Engineer: The target is a putative FHA domain containing protein from Actinomycetota.

Target sequence: MAGALICEGCSSTAPADARFCPACGLPLPEVESQPTGVLSAVGGDPALGTPLLIVTRGANAGSRFALGEGTTSIGRQEDSDIFLDDVTVSRRHAQLLRSPDGIEVQDSGSLNGTYLNDRRIERAPLAEGDRLQVGKYKLLFVLEVA

Starting minibinder: GYLYFDVIIRDGILTVIDKNTGEEYIFQLPRDEDNPAYLVESGGVFVVIYFEDDNLVVQVYDEYDNLLFEEILENFELDDSAEVRIRVRQ

Modelled complex:
């Protein structure tokens, strides 16, 4: 039996190595990585909320993408972390770089550009309430507290 | 209100003109299977141009992703010329 993931939001199946549900865009459980000595007691504060990009315009408006530590790719390429299956999105469109100092968005050489608050950017910090545009998709960055 | 656009292809150059503002958006047209559609956002709508199965597809979407306009030019070669005049209600 092949390993498959079940999306907790929409009950669709996804490939075992998928990062996000291809049907609804919700994050899937990650495979546990090699231990590197988690130091969350030093800097992390889970009460600050989960960083999310929420689709506000485009196909599947309402879809949510949680942002993991490190680099999150955005594109039409099937192995993108945020997979936006639309002809206006470049295969490698943009990426988000999350570190303890914050989140930065970076255009990856896209044809149509990456826009933050209606301004074309190559690289810019991302702050709560910012609006990101990738192709026809507009996404809102939020820190969601339970 | 109405929004008016011209989409012009000539000599391998794609020009989209927002007739309400006079703004021009210019792209080179190498046909490449991996290229995304060309996108112009103007006047609160998206003008989307791409090739599919040797057809040139011109579409306009509103901010809610509703299709407002579509024209398909069949069997469009890269050295062909075209002019698509678009009128959409916003």
């Amino acid at each position: 039996m092949a390993g498959a993931l079940i999306c907790e939001g929409c009950s669709s199946t996804a490939p075992a190595d998928a990062r996000f549900c291809p049907a609804c865009g919700l994050p899937l459980p990650e495979v546990e990585s090699q231990p590197t000595g988690v130091l969350s007691a030093v800097g992390g504060d889970p009460a600050l909320g989960t960083p999310l990009l929420i689709v506000t315009r485009g196909a599947n408006a309402g879809s949510r993408f949680a942002l993991g530590e490190g680099t999150t790719s955005i594109g039409r390429q099937e192995d993108s972390d945020i997979f936006l299956d639309d002809v206006t999105v470049s295969r490698r469109h943009a990426q988000l770089l999350r570190s303890p100092d914050g989140i930065e968005v970076q255009d990856s050489g896209s044809l149509n550009g990456t826009y933050l608050n209606d301004r074309r950017i190559e690289r810019a910090p991302l702050a709560e309430g910012d609006r990101l545009q990738v192709g026809k998709y507009k996404l809102l960055f939020v820190l969601e507290v339970a | 209100g109405y929004l008016y656009f011209d989409v012009i292809i000539r000599d391998g150059i794609l020009t989209v003109i927002d007739k309400n503002t006079g703004e021009e958006y210019i792209f080179q047209l190498p046909r490449d299977e991996d290229n995304p559609a060309y996108l112009v956002e103007s006047g609160g709508v998206f003008v989307v141009i791409y090739f599919e199965d040797d057809n040139l597809v011109v579409q306009v979407y509103d901010e809610y992703d509703n299709l407002l306009f579509e024209e398909i030019l069949e069997n469009f070669e890269l050295d062909d010329s075209a002019e698509v005049r678009i009128r959409v209600r916003q």

Analyst: Every structure and outcome here is a model's prediction, untested by experiment.

Engineer: The binder's loop residue Glu63 rests against the target's Arg57 and hydrogen-bonds to it through its backbone. Does Glu63→Lys give the target a stronger partner?

Analyst: No, a predicted equivalent, so the starting design remains the baseline. Lysine keeps both contacts. A backbone hydrogen bond needs no particular side chain, which may explain why reversing the charge is tolerated.

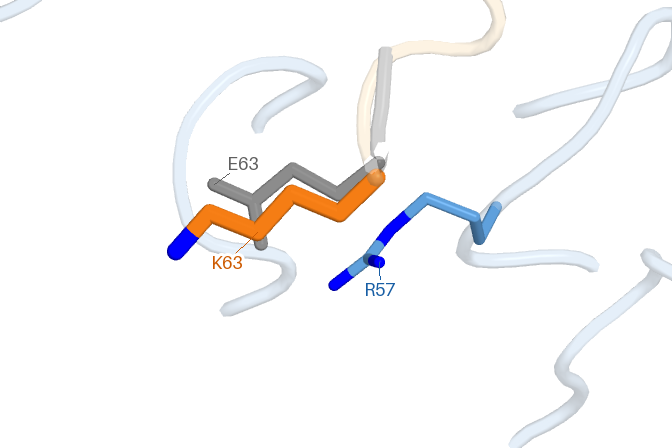
Glu63→Lys beside Arg57, with the old binder overlaid on the new pose, the old side chain gray, the new one orange and target residues blue. These views use one predicted model apiece and draw its polar contacts as dashes; the text counts only contacts that most of the models share.

Engineer: Loop residue Ala37 touches the target's Val87 and Thr88, with backbone hydrogen bonds to Val87 and Asn112. Strand residue Glu41 hydrogen-bonds to the target's Gln133 and forms salt bridges with Arg57 and Lys138. Does Ala37→Gly/Glu41→Gln make a better binder?

Analyst: Yes, a far better one in the model, and it becomes the baseline. Gly37 gives up the packing but keeps both backbone bonds. Gln41 holds Gln133 without the salt bridges, while the binder's Asp65 now pairs with Arg57. Glycine may let the loop settle more easily, but neither substitution can be credited alone.

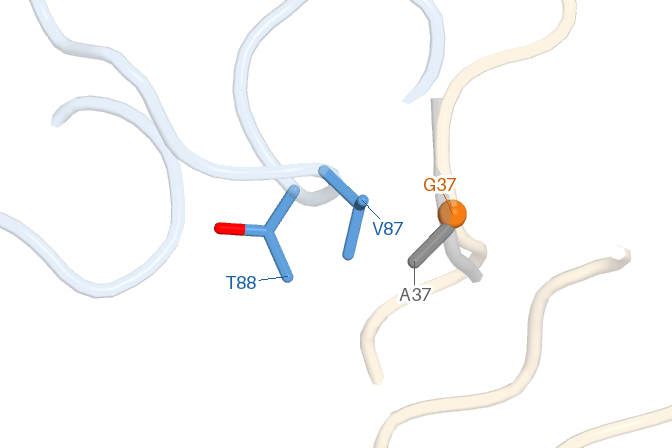
Ala37→Gly with the target's Val87 and Thr88.

Engineer: Gln41 now hydrogen-bonds to the target's Gln133. Is Gln41→Asn likely to strengthen binding?

Analyst: No, it is predicted to weaken it, so Gln41 stays. Asparagine hardly reaches Gln133. It offers the same amide on a side chain one carbon shorter, so reach probably matters.

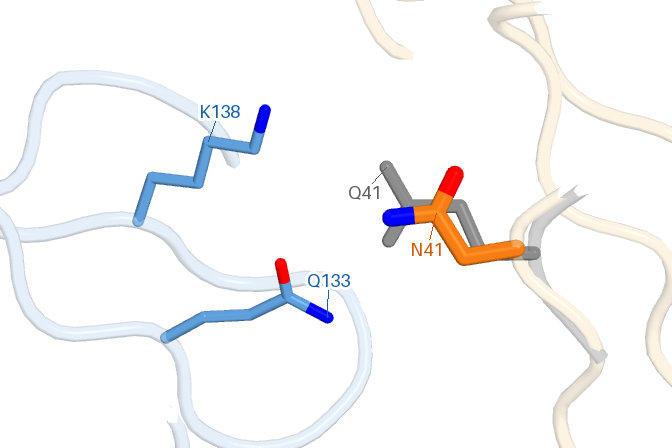
Gln41→Asn with the target's Gln133 and Lys138.

Engineer: Strand residue Leu39 nestles against the target's Thr88, Asn112 and Gly135, its backbone bonding to Asn112. Glu63 has its backbone bond to Arg57 and, in this baseline, a salt bridge to the target's Lys138. Does Leu39→Val/Glu63→Asp yield a stronger partner?

Analyst: No, a much weaker one by prediction, and it is dropped. Val39 loses Gly135. Asp63 forms salt bridges with both Arg57 and Lys138, though neighboring contacts with Arg57 reshuffle. Valine may be too short to fill leucine's space, but the two effects can't be separated.

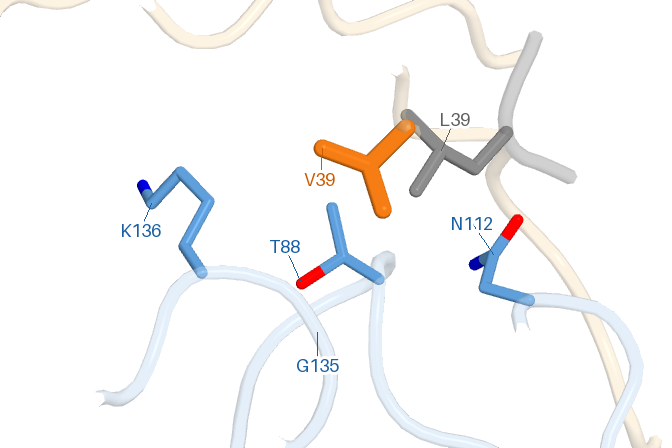
Leu39→Val with the target's Thr88, Asn112, Gly135 and Lys136.

Engineer: On adjacent binder strands, Tyr38 lies against the target's Leu111, and Phe46 against its Arg57 and Lys136. Does Tyr38→Phe/Phe46→Asn improve the binder?

Analyst: No, it is computed to be worse, so the baseline holds. Phe38 still meets Leu111, but Asn46 touches only Lys136, and the binder's Asp62 and Asp65 lose Arg57. The missing ring at 46 is the likelier cause, since a ring can cover the hydrocarbon stems of arginine and lysine.

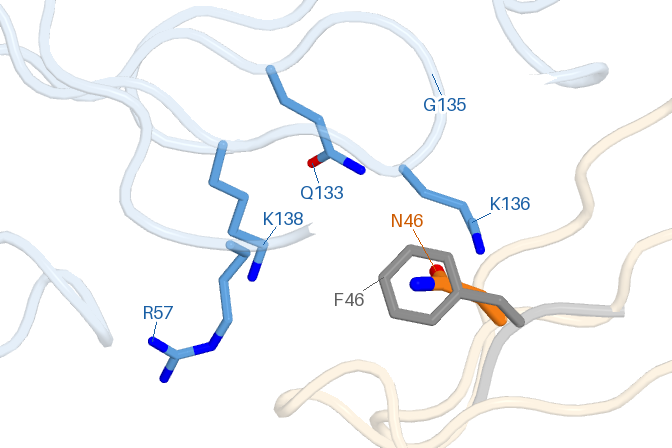
Phe46→Asn with the target's Arg57, Lys136 and nearby residues.

Engineer: Loop residue Asn35 only grazes the target's Arg76, and strand residue Val48 sits against its Thr88. Is Asn35→Glu/Val48→Ser likely to tighten binding?

Analyst: No, predicted binding falls sharply, and neither is kept. The model finds no reliable placement for this mutant, so there are no contacts to interpret. Serine could cost hydrophobic packing or destabilize the strand, but the glutamate could equally be responsible.

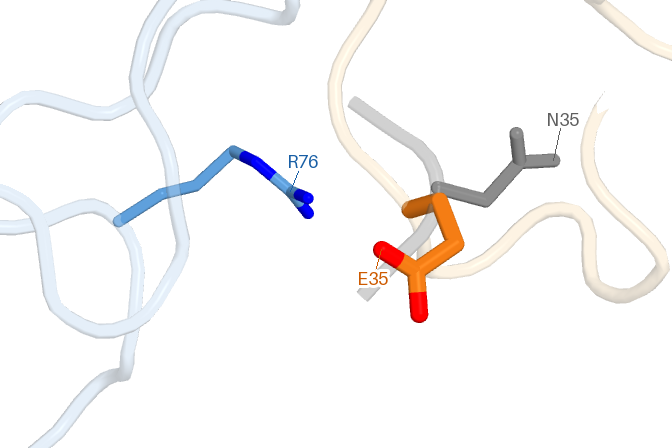
Asn35→Glu with the target's Arg76.

Engineer: Back to Leu39, against the target's Thr88, Asn112 and Gly135. Does Leu39→Glu give a stronger partner than the baseline?

Analyst: No, the modelled partner is far weaker, and leucine stays. Glutamate touches the same residues and keeps the backbone bond to Asn112. The likely problem is chemical: a carboxylate in a snug site sheds water without gaining a salt bridge.

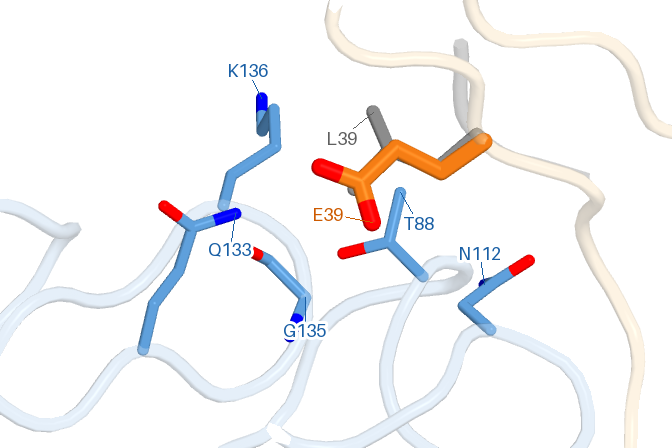
Leu39→Glu with the target's Thr88, Asn112, Gly135 and nearby residues.

Engineer: Asn35 brushes the target's Arg76, and Phe46 covers its Arg57 and Lys136. Does Asn35→Gln/Phe46→Gly make a better binder?

Analyst: No, a worse one in the prediction, so it is set aside. Gln35 remains marginal to Arg76, Gly46 makes no lasting target contact, and the binder's Asp65 again loses Arg57. This fits a need for bulk at 46, although that substitution again has a companion.

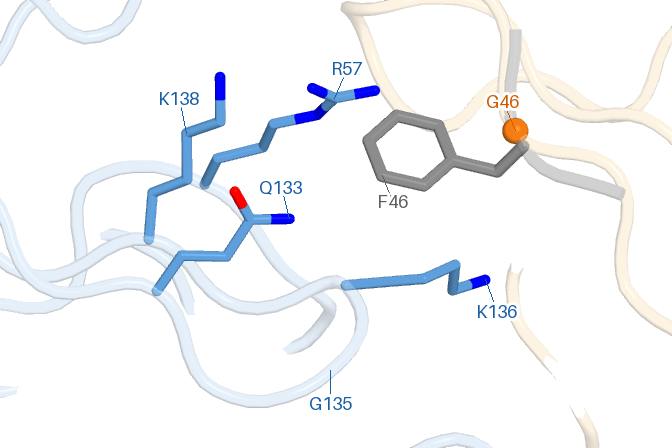
Phe46→Gly with the target's Arg57, Lys136 and nearby residues.

Engineer: Pro30, in a binder loop, has no consistent contact with the target. Is Pro30→Arg likely to strengthen binding?

Analyst: Yes, predicted binding improves, and this becomes the baseline. Arg30 makes no lasting contact either, but the binder's Asn35 gains a hydrogen bond to the backbone of the target's Leu111, while Phe46, Asp62 and Glu63 lose contacts with the target's Arg57. Removing proline's constraint may let the loop adjust, though that is only an inference.

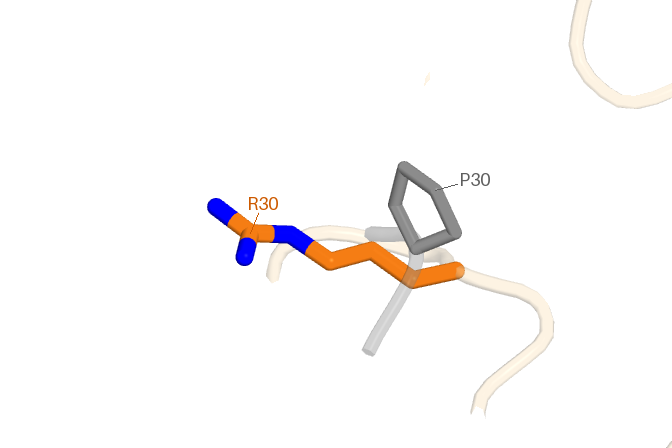
Pro30→Arg, with no target residue near enough to be drawn.

Engineer: Gln41 bonds to the target's Gln133, and Glu63 now scarcely touches its Arg57. Could you check whether Gln41→Asp/Glu63→Arg gives a stronger partner?

Analyst: The prediction is a weaker one, so neither carries forward. Asp41 retains the Gln133 bond and Arg63 stays at the fringe of Arg57, so the contacts don't explain the loss. Lysine's earlier tolerance at 63 tentatively points to the short, charged aspartate.

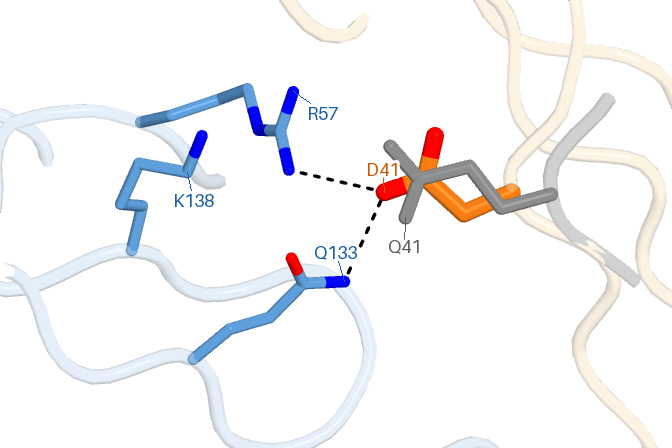
Gln41→Asp with the target's Arg57, Gln133 and Lys138.

Engineer: Arg10, on the binder's first strand, makes no regular target contact, while Tyr38 leans on the target's Leu111. Does Arg10→Glu/Tyr38→Phe make the binder better?

Analyst: No, it's about the same in the model, and the baseline stands. Glu10 stays out of the interface and Phe38 keeps Leu111, suggesting that tyrosine's hydroxyl is dispensable.

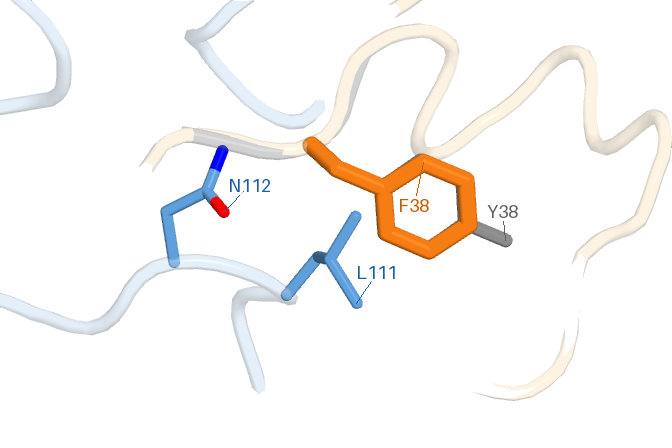
Tyr38→Phe with the target's Leu111 and Asn112.

Engineer: Loop residue Asp34 meets the target's Arg91 through packing, a salt bridge and a hydrogen bond between their backbones. Is Asp34→Tyr likely to strengthen binding?

Analyst: No, it is predicted to weaken it greatly, so Asp34 stays. Tyrosine keeps only the packing, and the binder's Asn35 loses its bond to the target's Leu111. The small acid probably anchors this loop in a way a bulky neutral ring cannot.

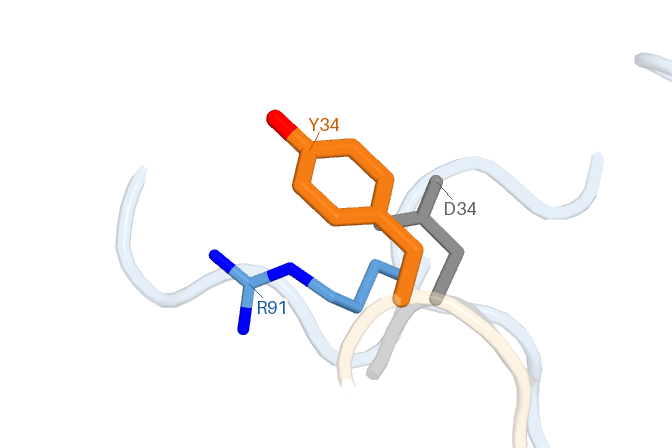
Asp34→Tyr with the target's Arg91.

Engineer: Tyr38 touches the target's Leu111, while loop residue Asn75 has no stable target contact. Does Tyr38→Phe/Asn75→Asp offer a stronger partner?

Analyst: No, a roughly equivalent one as computed, leaving the baseline unchanged. Phe38 holds Leu111 and Asp75 stays clear. The binder's Phe46, Asp62 and Glu63 regain the target's Arg57 without evident benefit, so those contacts may count for little.

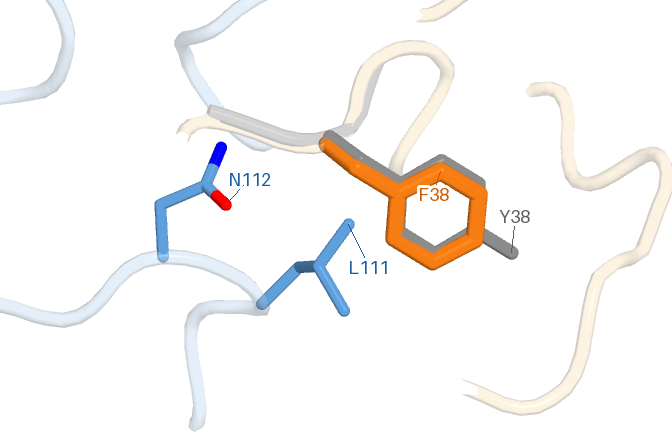
Tyr38→Phe, from the mutant with Asn75→Asp, beside the target's Leu111 and Asn112.

Engineer: With Tyr38 on the target's Leu111 and Gln41 bonded to its Gln133, does Tyr38→Gln/Gln41→Glu make a better binder?

Analyst: No, a worse one by prediction, and it is discarded. Gln38 trades Leu111 packing for a hydrogen bond to the target's Asn112. Glu41 keeps Gln133 and adds a salt bridge to Lys138. The new polar contacts apparently don't compensate, but the cost could lie in the lost ring, the restored charge or both.

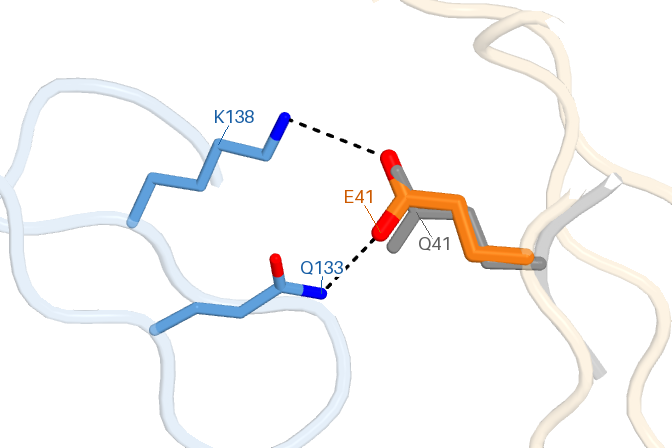
Gln41→Glu with the target's Gln133 and Lys138.

Engineer: Is Tyr38→Trp, at that same contact with the target's Leu111, likely to strengthen binding?

Analyst: No, it's predicted to be neutral, so tyrosine remains. Tryptophan also lies against Leu111, and the three Arg57 contacts return. Any of these aromatic rings seems able to cover the leucine, with no advantage from extra size.

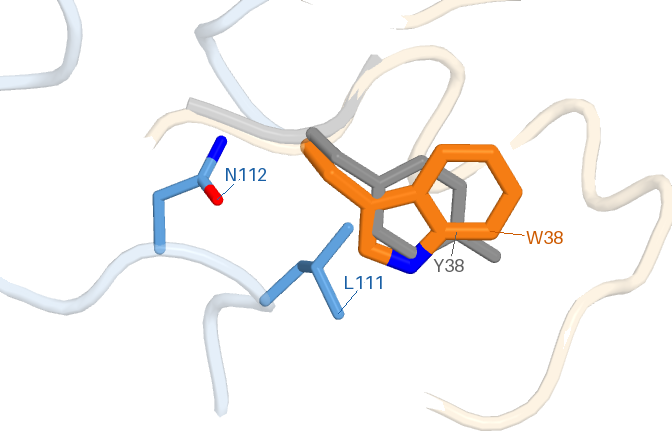
Tyr38→Trp with the target's Leu111 and Asn112.

Engineer: Leu39 still contacts the target's Thr88, Asn112 and Gly135. Does Leu39→Ile give a stronger partner?

Analyst: No, the model gives a weaker one, and leucine is retained. Isoleucine keeps Thr88 and Asn112 but swaps Gly135 for the target's Lys136, and the binder's Asn35 loses its Leu111 bond. Like valine, it branches next to the backbone, so shape probably matters as well as hydrophobicity.

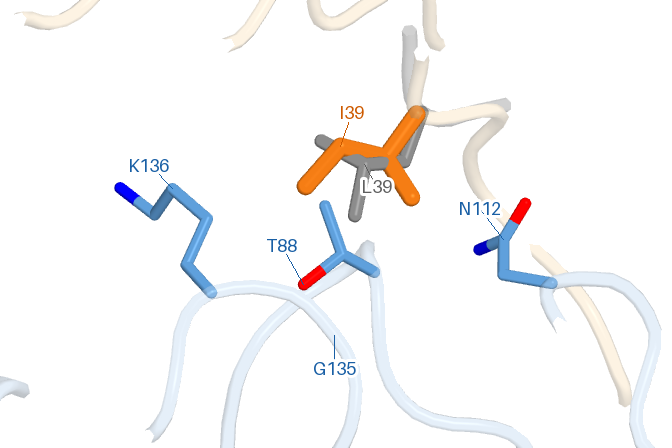
Leu39→Ile with the target's Thr88, Asn112, Gly135 and Lys136.

Engineer: Which design comes out best overall?

Analyst: The one carrying Pro30→Arg/Ala37→Gly/Glu41→Gln. It is predicted to bind far better than the start, with a confidently modelled interface.

Final sequence: GYLYFDVIIRDGILTVIDKNTGEEYIFQLRRDEDNPGYLVQSGGVFVVIYFEDDNLVVQVYDEYDNLLFEEILENFELDDSAEVRIRVRQ

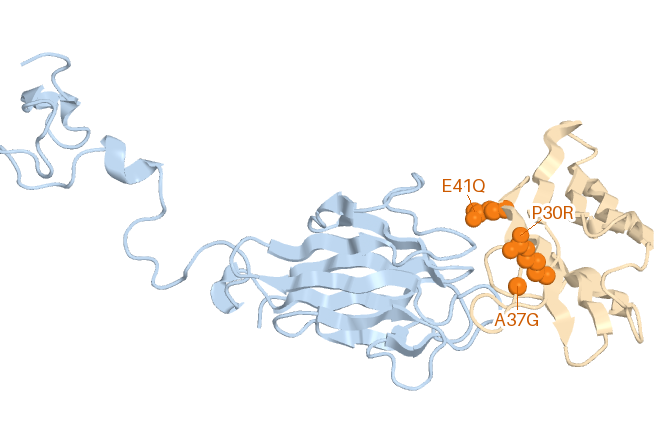
The whole final complex, with the target pale blue, the binder pale orange and side chains that differ from the start as orange spheres.

Engineer: What does this target want from a binder?

Analyst: The predictions favor a loop and strand fitted closely to the target's loops. Binder position 34 suits a small acid facing Arg91, Asn35 bonds to the target's Ser90 and Leu111, and the backbones of Gly37 and Leu39 bond to its Asn112. Position 38 accepts any of the three aromatics tried against Leu111. Position 39 prefers leucine against Thr88, Asn112 and Gly135, and position 41 a long, neutral amide reaching Gln133.

Mutants with paired substitutions suggest, less firmly, keeping the binder's Phe46 on Lys136 and Val48 on Thr88. Away from the interface, arginine is favored over proline at 30. The predictions argue against an acid or early branching at 39, tyrosine at 34 and a shorter side chain at 41. Although the target's site is rich in arginine and lysine, extra salt bridges alone are no sign of better predicted binding.